Biochemist: The starting design is a nanobody against an Lsr2-like DNA bridging protein.

Target: MADKLWEVSGTFVRNGAKREFNNVYSGKNADAAKSAAMKDYNTHVRAGYEKKVSYGKLSITKVEEWTKERARAFAKSKGF

Nanobody: EVQLVESGGGVVQPGGSLRLSCAASGFTLSNFFLYWYRQAAGIERELIASIRSPNFIDYVDSVKGRFTISRDNSENTMYLQMNSLRAEDTGLYYCAALGNSNFDYPGGEWLSYWGQGTLVTVSS

Structure prediction before any mutation:
Amino acid sequence: MADKLWEVSGTFVRNGAKREFNNVYSGKNADAAKSAAMKDYNTHVRAGYEKKVSYGKLSITKVEEWTKERARAFAKSKGF
Amino acid sequence: EVQLVESGGGVVQPGGSLRLSCAASGFTLSNFFLYWYRQAAGIERELIASIRSPNFIDYVDSVKGRFTISRDNSENTMYLQMNSLRAEDTGLYYCAALGNSNFDYPGGEWLSYWGQGTLVTVSS
């Protein structure tokens, strides 16, 4: 079964400040997309150590399939 | 410096083929949504093809079956193979990229980059 795209949304902490995130990750299902988002975040945590950036708790609050229809609408909202 | 640079445009006869390239520098194309747009004189810019992954490709109906979008991450370059060209395909072709820096400060912001365009003229 081919991978799908998933919008993963939530919050994280950077240098003591709570931030929102949303991004699109590939995966067979929502759990795989969550894992991809966590892996991406952990890469930044490790790089931040060398750059004197502290990263705190990541909380994933939504995972939703990123369909072609949603991709078109989103691109239009960004001026594409 | 961040750039997208198109190349491969030119003059061809109807029925001919061209391959456009869009090379990125200053950032990595992987994980970006990538797009080809075209703009004919006096007409608004038209999205014609998009790609995020091999399983996430879209085309407008007027180019389906004739144009093929692809990317080569090892060359940090996107391509548009254009076959069976028609006079109405004439225009300035732009590549564009839309992506997210993810967790970097200011984190969660979507970034867009545009090329300057390459001219395609289909003329008998």

How does it sit?

Structural biologist: Numbering each chain sequentially, the binder's CDR3 loop sets Phe103 among target Phe12, Phe21, Asp40, Tyr41, His44 and Leu58. CDR1's Phe33 meets target Val24 and Trp66, CDR2's Phe56 lies against target Leu5 and the helix bearing Lys68, and framework residues touch target Phe80. Every structure and binding effect here comes from computation rather than measurement.

Biochemist: Each round mutates the best design so far. What about alanine 97 to glutamate with aspartate 104 to tryptophan?

Structural biologist: A large predicted loss. In CDR3, Ala97 only grazes target Phe80, and Asp104 skims target Arg14, His44 and Tyr55. The variant cannot be placed reliably, so contacts leave the loss unexplained.

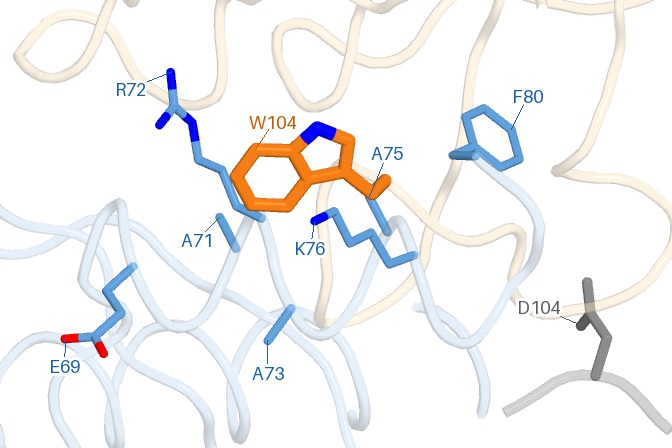
Aspartate 104 to tryptophan, overlaid on the earlier pose, with the old side chain gray, the new orange, and target residues including Arg72 and Phe80 blue. The close-ups each come from a single predicted structure, whose polar contacts are dashed; the text goes by what most predictions agree on, which may be fewer bonds.

Biochemist: Glycine 108 to tyrosine and tryptophan 110 to tyrosine?

Structural biologist: Predicted affinity falls sharply. CDR3's Trp110 rests on target Val24 and Phe74, while Gly108 brushes the target's Phe21 strand. No dependable pose emerges afterward; perhaps the loop needs glycine's flexibility.

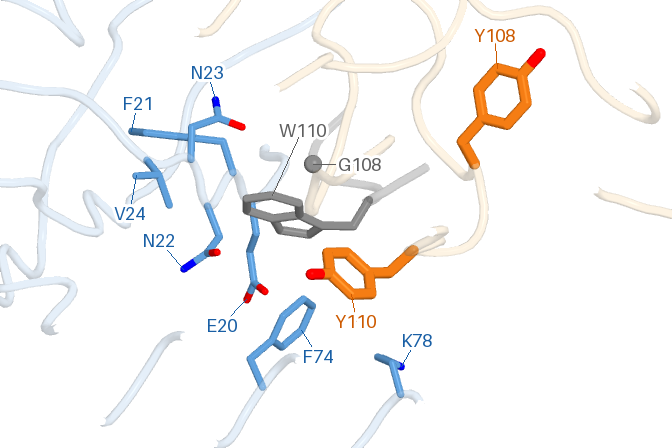
Glycine 108 and tryptophan 110 to tyrosine, with target Phe21, Val24 and Phe74.

Biochemist: Arginine 52 to histidine, tyrosine 105 to serine and tryptophan 110 to arginine?

Structural biologist: Computed binding goes up, and all three carry forward. CDR2's position 52 trades a hydrogen bond to target Val24's backbone for one to Trp66. Binder Arg110 leaves target Val24, keeps Phe74 and bonds to Asn22's backbone, which suits arginine's long stem and polar tip. Binder Ser105 largely gives up target Arg14. No single mutation can be credited.

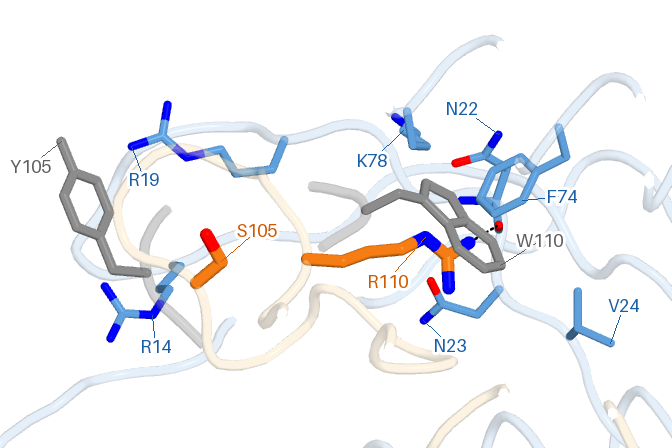
Tryptophan 110 to arginine and tyrosine 105 to serine, with target Arg14, Asn22 and Phe74.

Biochemist: Phenylalanine 103 to tyrosine plus serine 105 to isoleucine?

Structural biologist: That is inferior by the score. Binder Tyr103 hydrogen-bonds to target Asp40 and His44 but loses Tyr41, Leu58 and the backbone bond to Tyr55. Its hydroxyl may unseat the ring. Binder Ile105 makes no lasting contact.

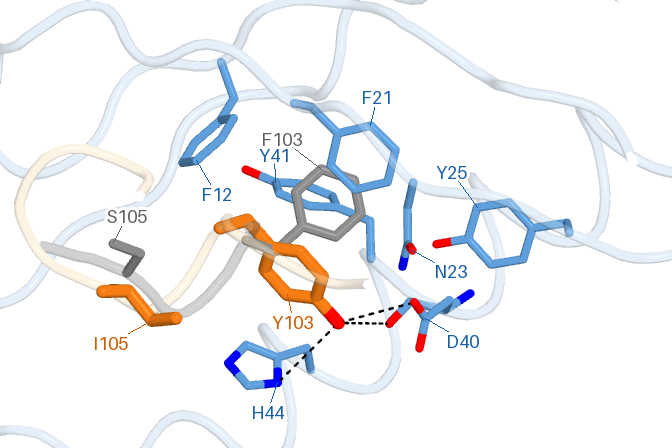
Phenylalanine 103 to tyrosine and serine 105 to isoleucine, with target Asp40, Tyr41 and His44.

Biochemist: Leucine 29 to phenylalanine, asparagine 100 to arginine and serine 105 to asparagine?

Structural biologist: Predicted affinity falls. CDR3's Arg100 keeps the backbone bond to target Val24 and adds a salt bridge to Asp40, while the other new residues stay clear of the target. However, binder Tyr35 and Tyr37 lose contacts with target Phe80, which may outweigh the bridge.

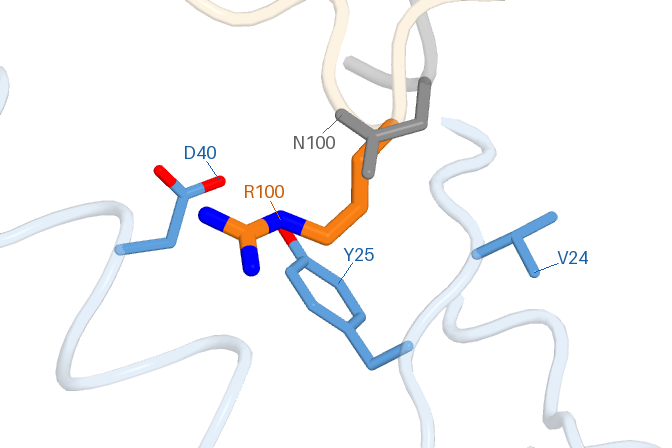
Asparagine 100 to arginine, with target Val24, Tyr25 and Asp40.

Biochemist: Asparagine 55 to arginine, phenylalanine 56 to aspartate and proline 106 to alanine?

Structural biologist: Computed binding goes down. Binder Phe56 spans target Leu5, Trp66, Thr67, Lys68 and Ala71; aspartate retains only Lys68, probably being too small and polar for this patch. Binder position 55 stays peripheral, and 106 keeps its backbone bond to target Arg19.

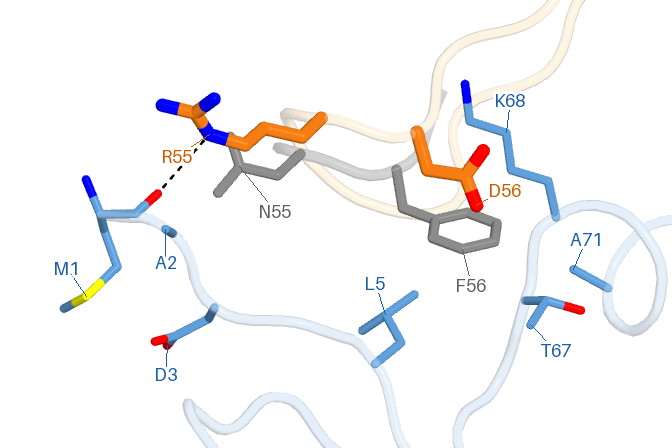
Phenylalanine 56 to aspartate and asparagine 55 to arginine, with target Leu5, Lys68 and Ala71.

Biochemist: Histidine 52 to valine with phenylalanine 103 to threonine?

Structural biologist: Far inferior by the score. Binder His52 bonds to target Trp66, and Phe103 fills the target's aromatic pocket. Short, branched replacements plausibly do neither job, though there is no trustworthy pose to check.

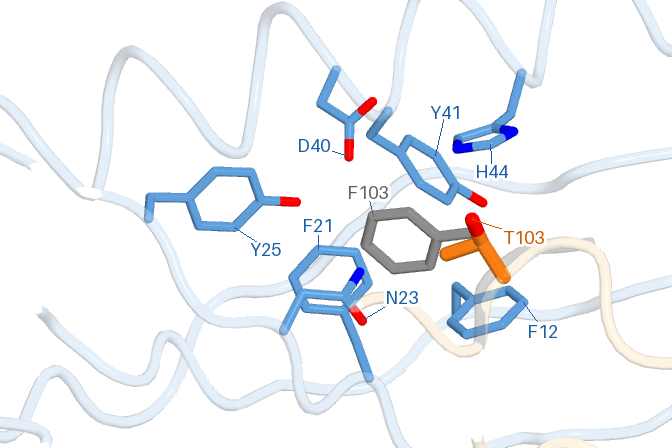
Phenylalanine 103 to threonine, with target Phe12, Phe21 and Tyr41.

Biochemist: Asparagine 55 to lysine, phenylalanine 103 to tryptophan and arginine 110 to aspartate?

Structural biologist: It's a predicted loss. Binder Trp103 retains the pocket packing and bonds to target Tyr25 and Asp40, but loses Tyr55. Binder Asp110 exchanges the target Asn22 bond for a Lys78 salt bridge, and binder Lys55 remains marginal. Neighboring CDR3 hydrogen bonds disappear, suggesting the loop shifts.

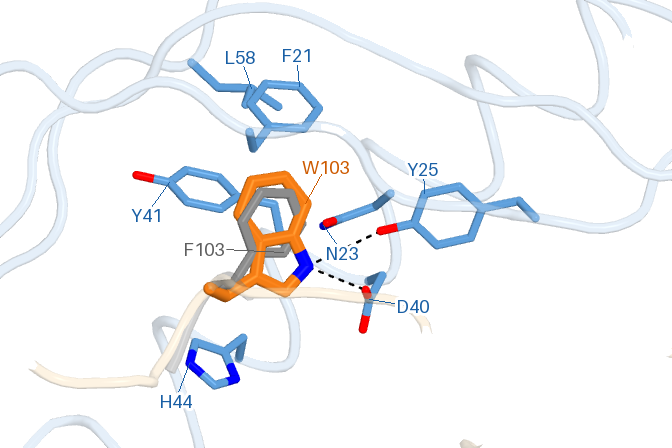
Phenylalanine 103 to tryptophan, with target Tyr25, Asp40 and Leu58.

Biochemist: Serine 101 to threonine and proline 106 to glutamate?

Structural biologist: Predicted affinity falls. CDR3's Ser101 bonds to target Asn23 and Asp40; threonine keeps only Asn23, perhaps hindered by its methyl group. Binder Glu106 adds a salt bridge to target Arg14, but gives up proline's rigidity.

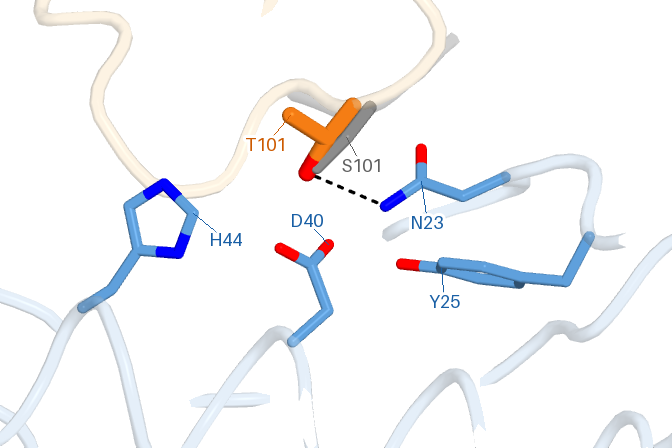
Serine 101 to threonine, with target Asn23 and Asp40.

Biochemist: Aspartate 58 to glutamate, phenylalanine 103 to isoleucine and proline 106 to arginine?

Structural biologist: Computed binding goes down steeply. Beforehand, CDR2's Asp58 pairs with target Arg72, and binder Pro106 bonds to target Arg19. The new pose is uncertain, but isoleucine may fill the pocket poorly without a flat ring.

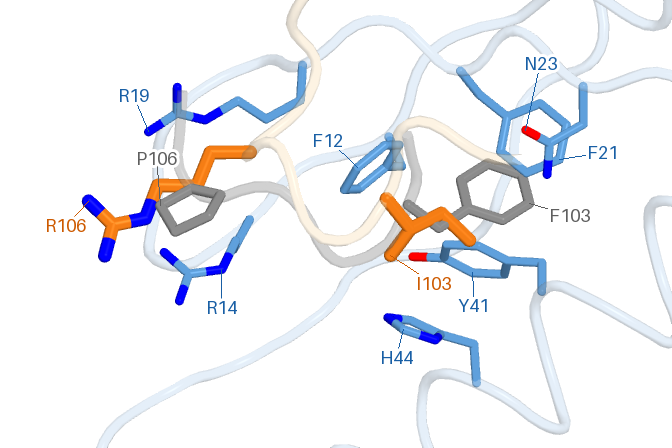
Phenylalanine 103 to isoleucine and proline 106 to arginine, with target Phe12, Arg19 and Phe21.

Biochemist: Phenylalanine 33 to proline and alanine 97 to serine?

Structural biologist: The predicted loss is large. Binder Phe33 covers target Val24, whereas binder Ala97 hardly reaches the target. Proline removes the aromatic ring and could distort CDR1, although no reliable pose confirms that.

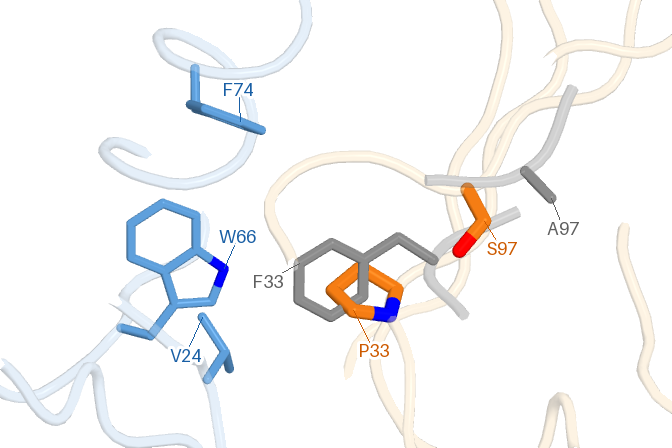
Phenylalanine 33 to proline and alanine 97 to serine, with target Val24, Trp66 and Phe74.

Biochemist: Asparagine 100 to arginine, now with glycine 107 to asparagine?

Structural biologist: This pair is superior by the score, and both stay. Binder Arg100 preserves the backbone bond to target Val24, and Asn107 merely brushes target Arg19, which explains little. Elsewhere, binder Phe33 gains target Phe74 and the framework gains target Ala75, while CDR2 loses contacts with target Trp66. Arg100 also appeared in a losing round, so its companions seem to matter.

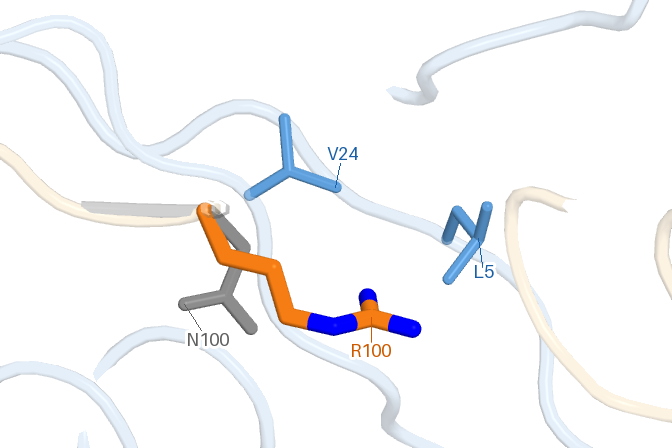
Asparagine 100 to arginine, with target Leu5 and Val24.

Biochemist: Phenylalanine 56 to threonine and isoleucine 57 to glutamine?

Structural biologist: Predicted affinity falls a long way. Binder Thr56 only grazes target Asp3 and Leu5, and position 57 loses its backbone bond to target Lys68. CDR2 appears to release the helix that the ring leaned on.

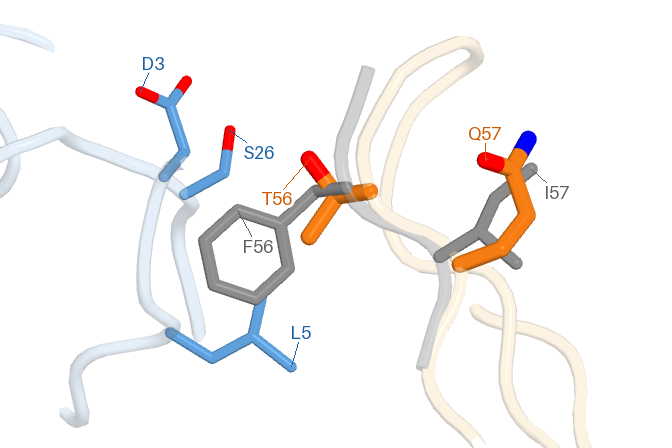
Phenylalanine 56 to threonine and isoleucine 57 to glutamine, the old binder overlaid on the new pose, with target Asp3, Leu5 and Ser26.

Biochemist: Phenylalanine 33 to tyrosine, arginine 100 to lysine and glycine 108 to serine?

Structural biologist: A heavy predicted loss. Binder Tyr33 bonds to target Val24's backbone but leaves Trp66 and Phe74, and binder Lys100 loses the backbone pairing with Val24. Binder Ser108's new bond to target Glu20 apparently cannot compensate.

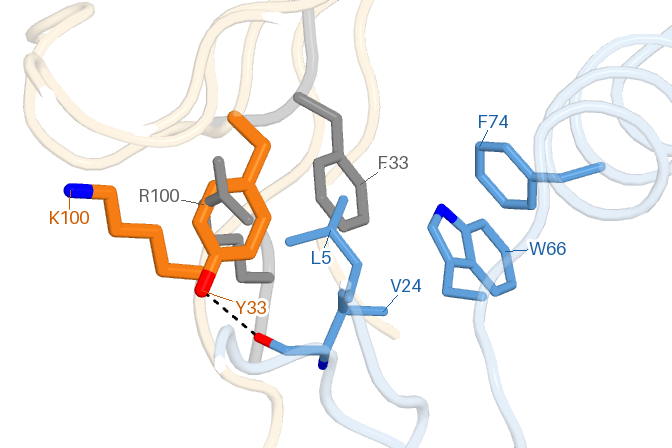
Phenylalanine 33 to tyrosine and arginine 100 to lysine, with target Val24, Trp66 and Phe74.

Biochemist: Phenylalanine 33 to asparagine with phenylalanine 56 to isoleucine?

Structural biologist: By the score, it is far inferior. Binder Ile56 still meets target Leu5 and Lys68 and adds Trp66, but drops Thr67 and Ala71. Binder Asn33 scarcely reaches target Phe74; a small amide probably covers that nonpolar patch badly.

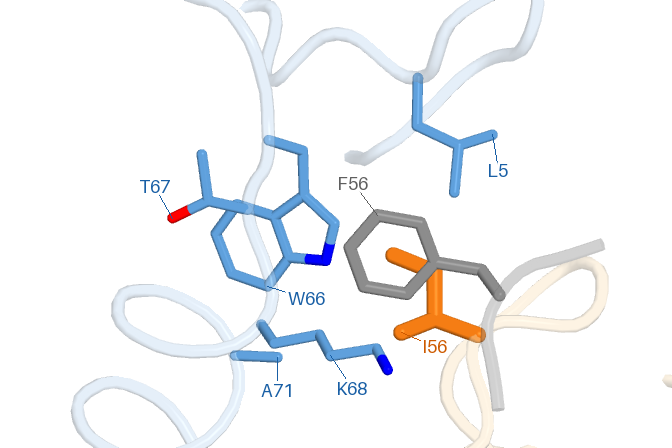
Phenylalanine 56 to isoleucine, with target Leu5, Trp66 and Lys68.

Biochemist: Serine 53 to leucine and phenylalanine 103 to tyrosine?

Structural biologist: Computed binding goes down sharply. CDR2's Leu53 makes fuller contact with target Leu5, but binder Tyr103 again bonds to target Asp40 while losing Tyr41, Leu58 and Tyr55. The repetition suggests a poor fit for the hydroxyl.

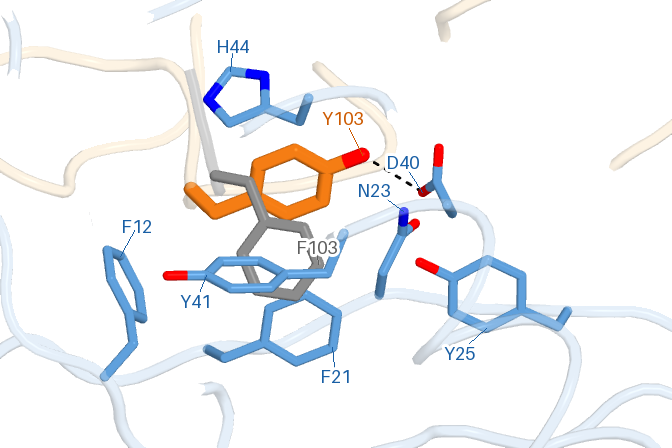
Phenylalanine 103 to tyrosine, with target Phe12, Asp40 and Tyr41.

Biochemist: Leucine 98 to tyrosine and leucine 111 to lysine?

Structural biologist: Predicted affinity rises, so both are kept. CDR3's position 98 moves from target Phe74 to Lys78, where a ring could lie along the lysine's hydrocarbon stem, and framework Trp114 gains target Gly79. Binder position 111 has no persistent contact before or after, yet its contribution cannot be excluded.

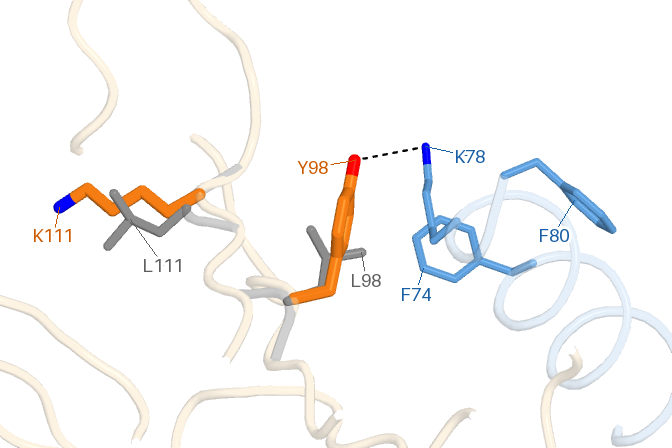
Leucine 98 to tyrosine and leucine 111 to lysine, with target Phe74, Lys78 and Phe80.

Biochemist: Aspartate 58 to glutamine, arginine 100 to valine and phenylalanine 103 to tryptophan?

Structural biologist: That brings a large predicted loss. The binder's neutral Gln58 replaces the salt bridge to target Arg72 with a bond to Lys68's backbone. Binder Val100 keeps its backbone pairing, but Trp103 loses target Tyr55, and binder Ser101 loses its bonds to target Asn23 and Asp40. Lost charge pairing and a crowded loop may both contribute.

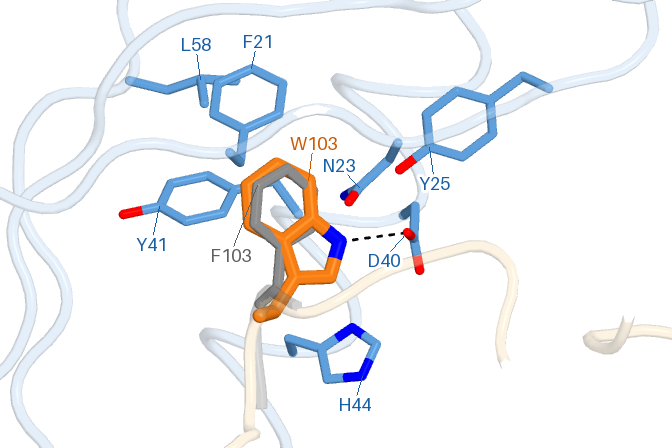
Phenylalanine 103 to tryptophan, with target Asn23, Asp40 and His44.

Biochemist: Which design is best overall?

Structural biologist: The nanobody carrying His52, Tyr98, Arg100, Ser105, Asn107, Arg110 and Lys111. It is far superior to the start by the score, with moderate confidence in its predicted interface.

Its sequence is: EVQLVESGGGVVQPGGSLRLSCAASGFTLSNFFLYWYRQAAGIERELIASIHSPNFIDYVDSVKGRFTISRDNSENTMYLQMNSLRAEDTGLYYCAAYGRSNFDSPNGERKSYWGQGTLVTVSS

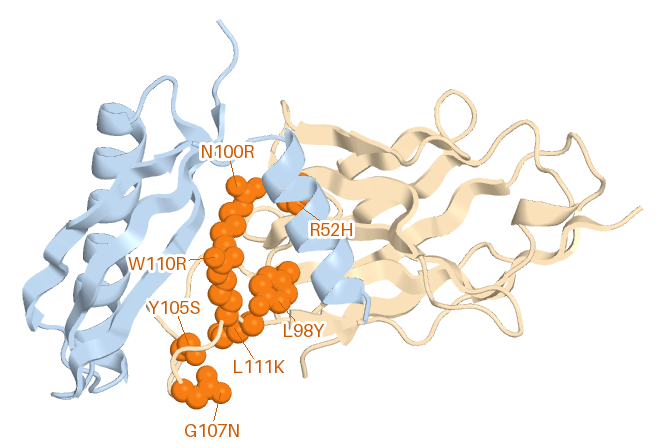
The final complex, target pale blue and binder pale orange, with side chains that differ from the start as orange spheres.

Biochemist: So what does this target want from a binder?

Structural biologist: The predictions favor phenylalanine at binder position 103 for the aromatic pocket, at 33 for target Val24, Trp66 and Phe74, and at 56 for target Leu5 and the Lys68 helix. Around these, they favor an acidic Asp58 facing target Arg72, a small Ser101 bonding to target Asn23 and Asp40, and backbone pairing between position 100 and target Val24. Binder His52, Tyr98 and Arg110 suit the modelled surface along that helix, though each arrived with other mutations.

With the same caution, the predictions argue against shrinking those phenylalanines, adding a hydroxyl at 33 or 103, or enlarging 103. They also discourage accepting a new salt bridge or hydrogen bond at the cost of the packing around those three rings.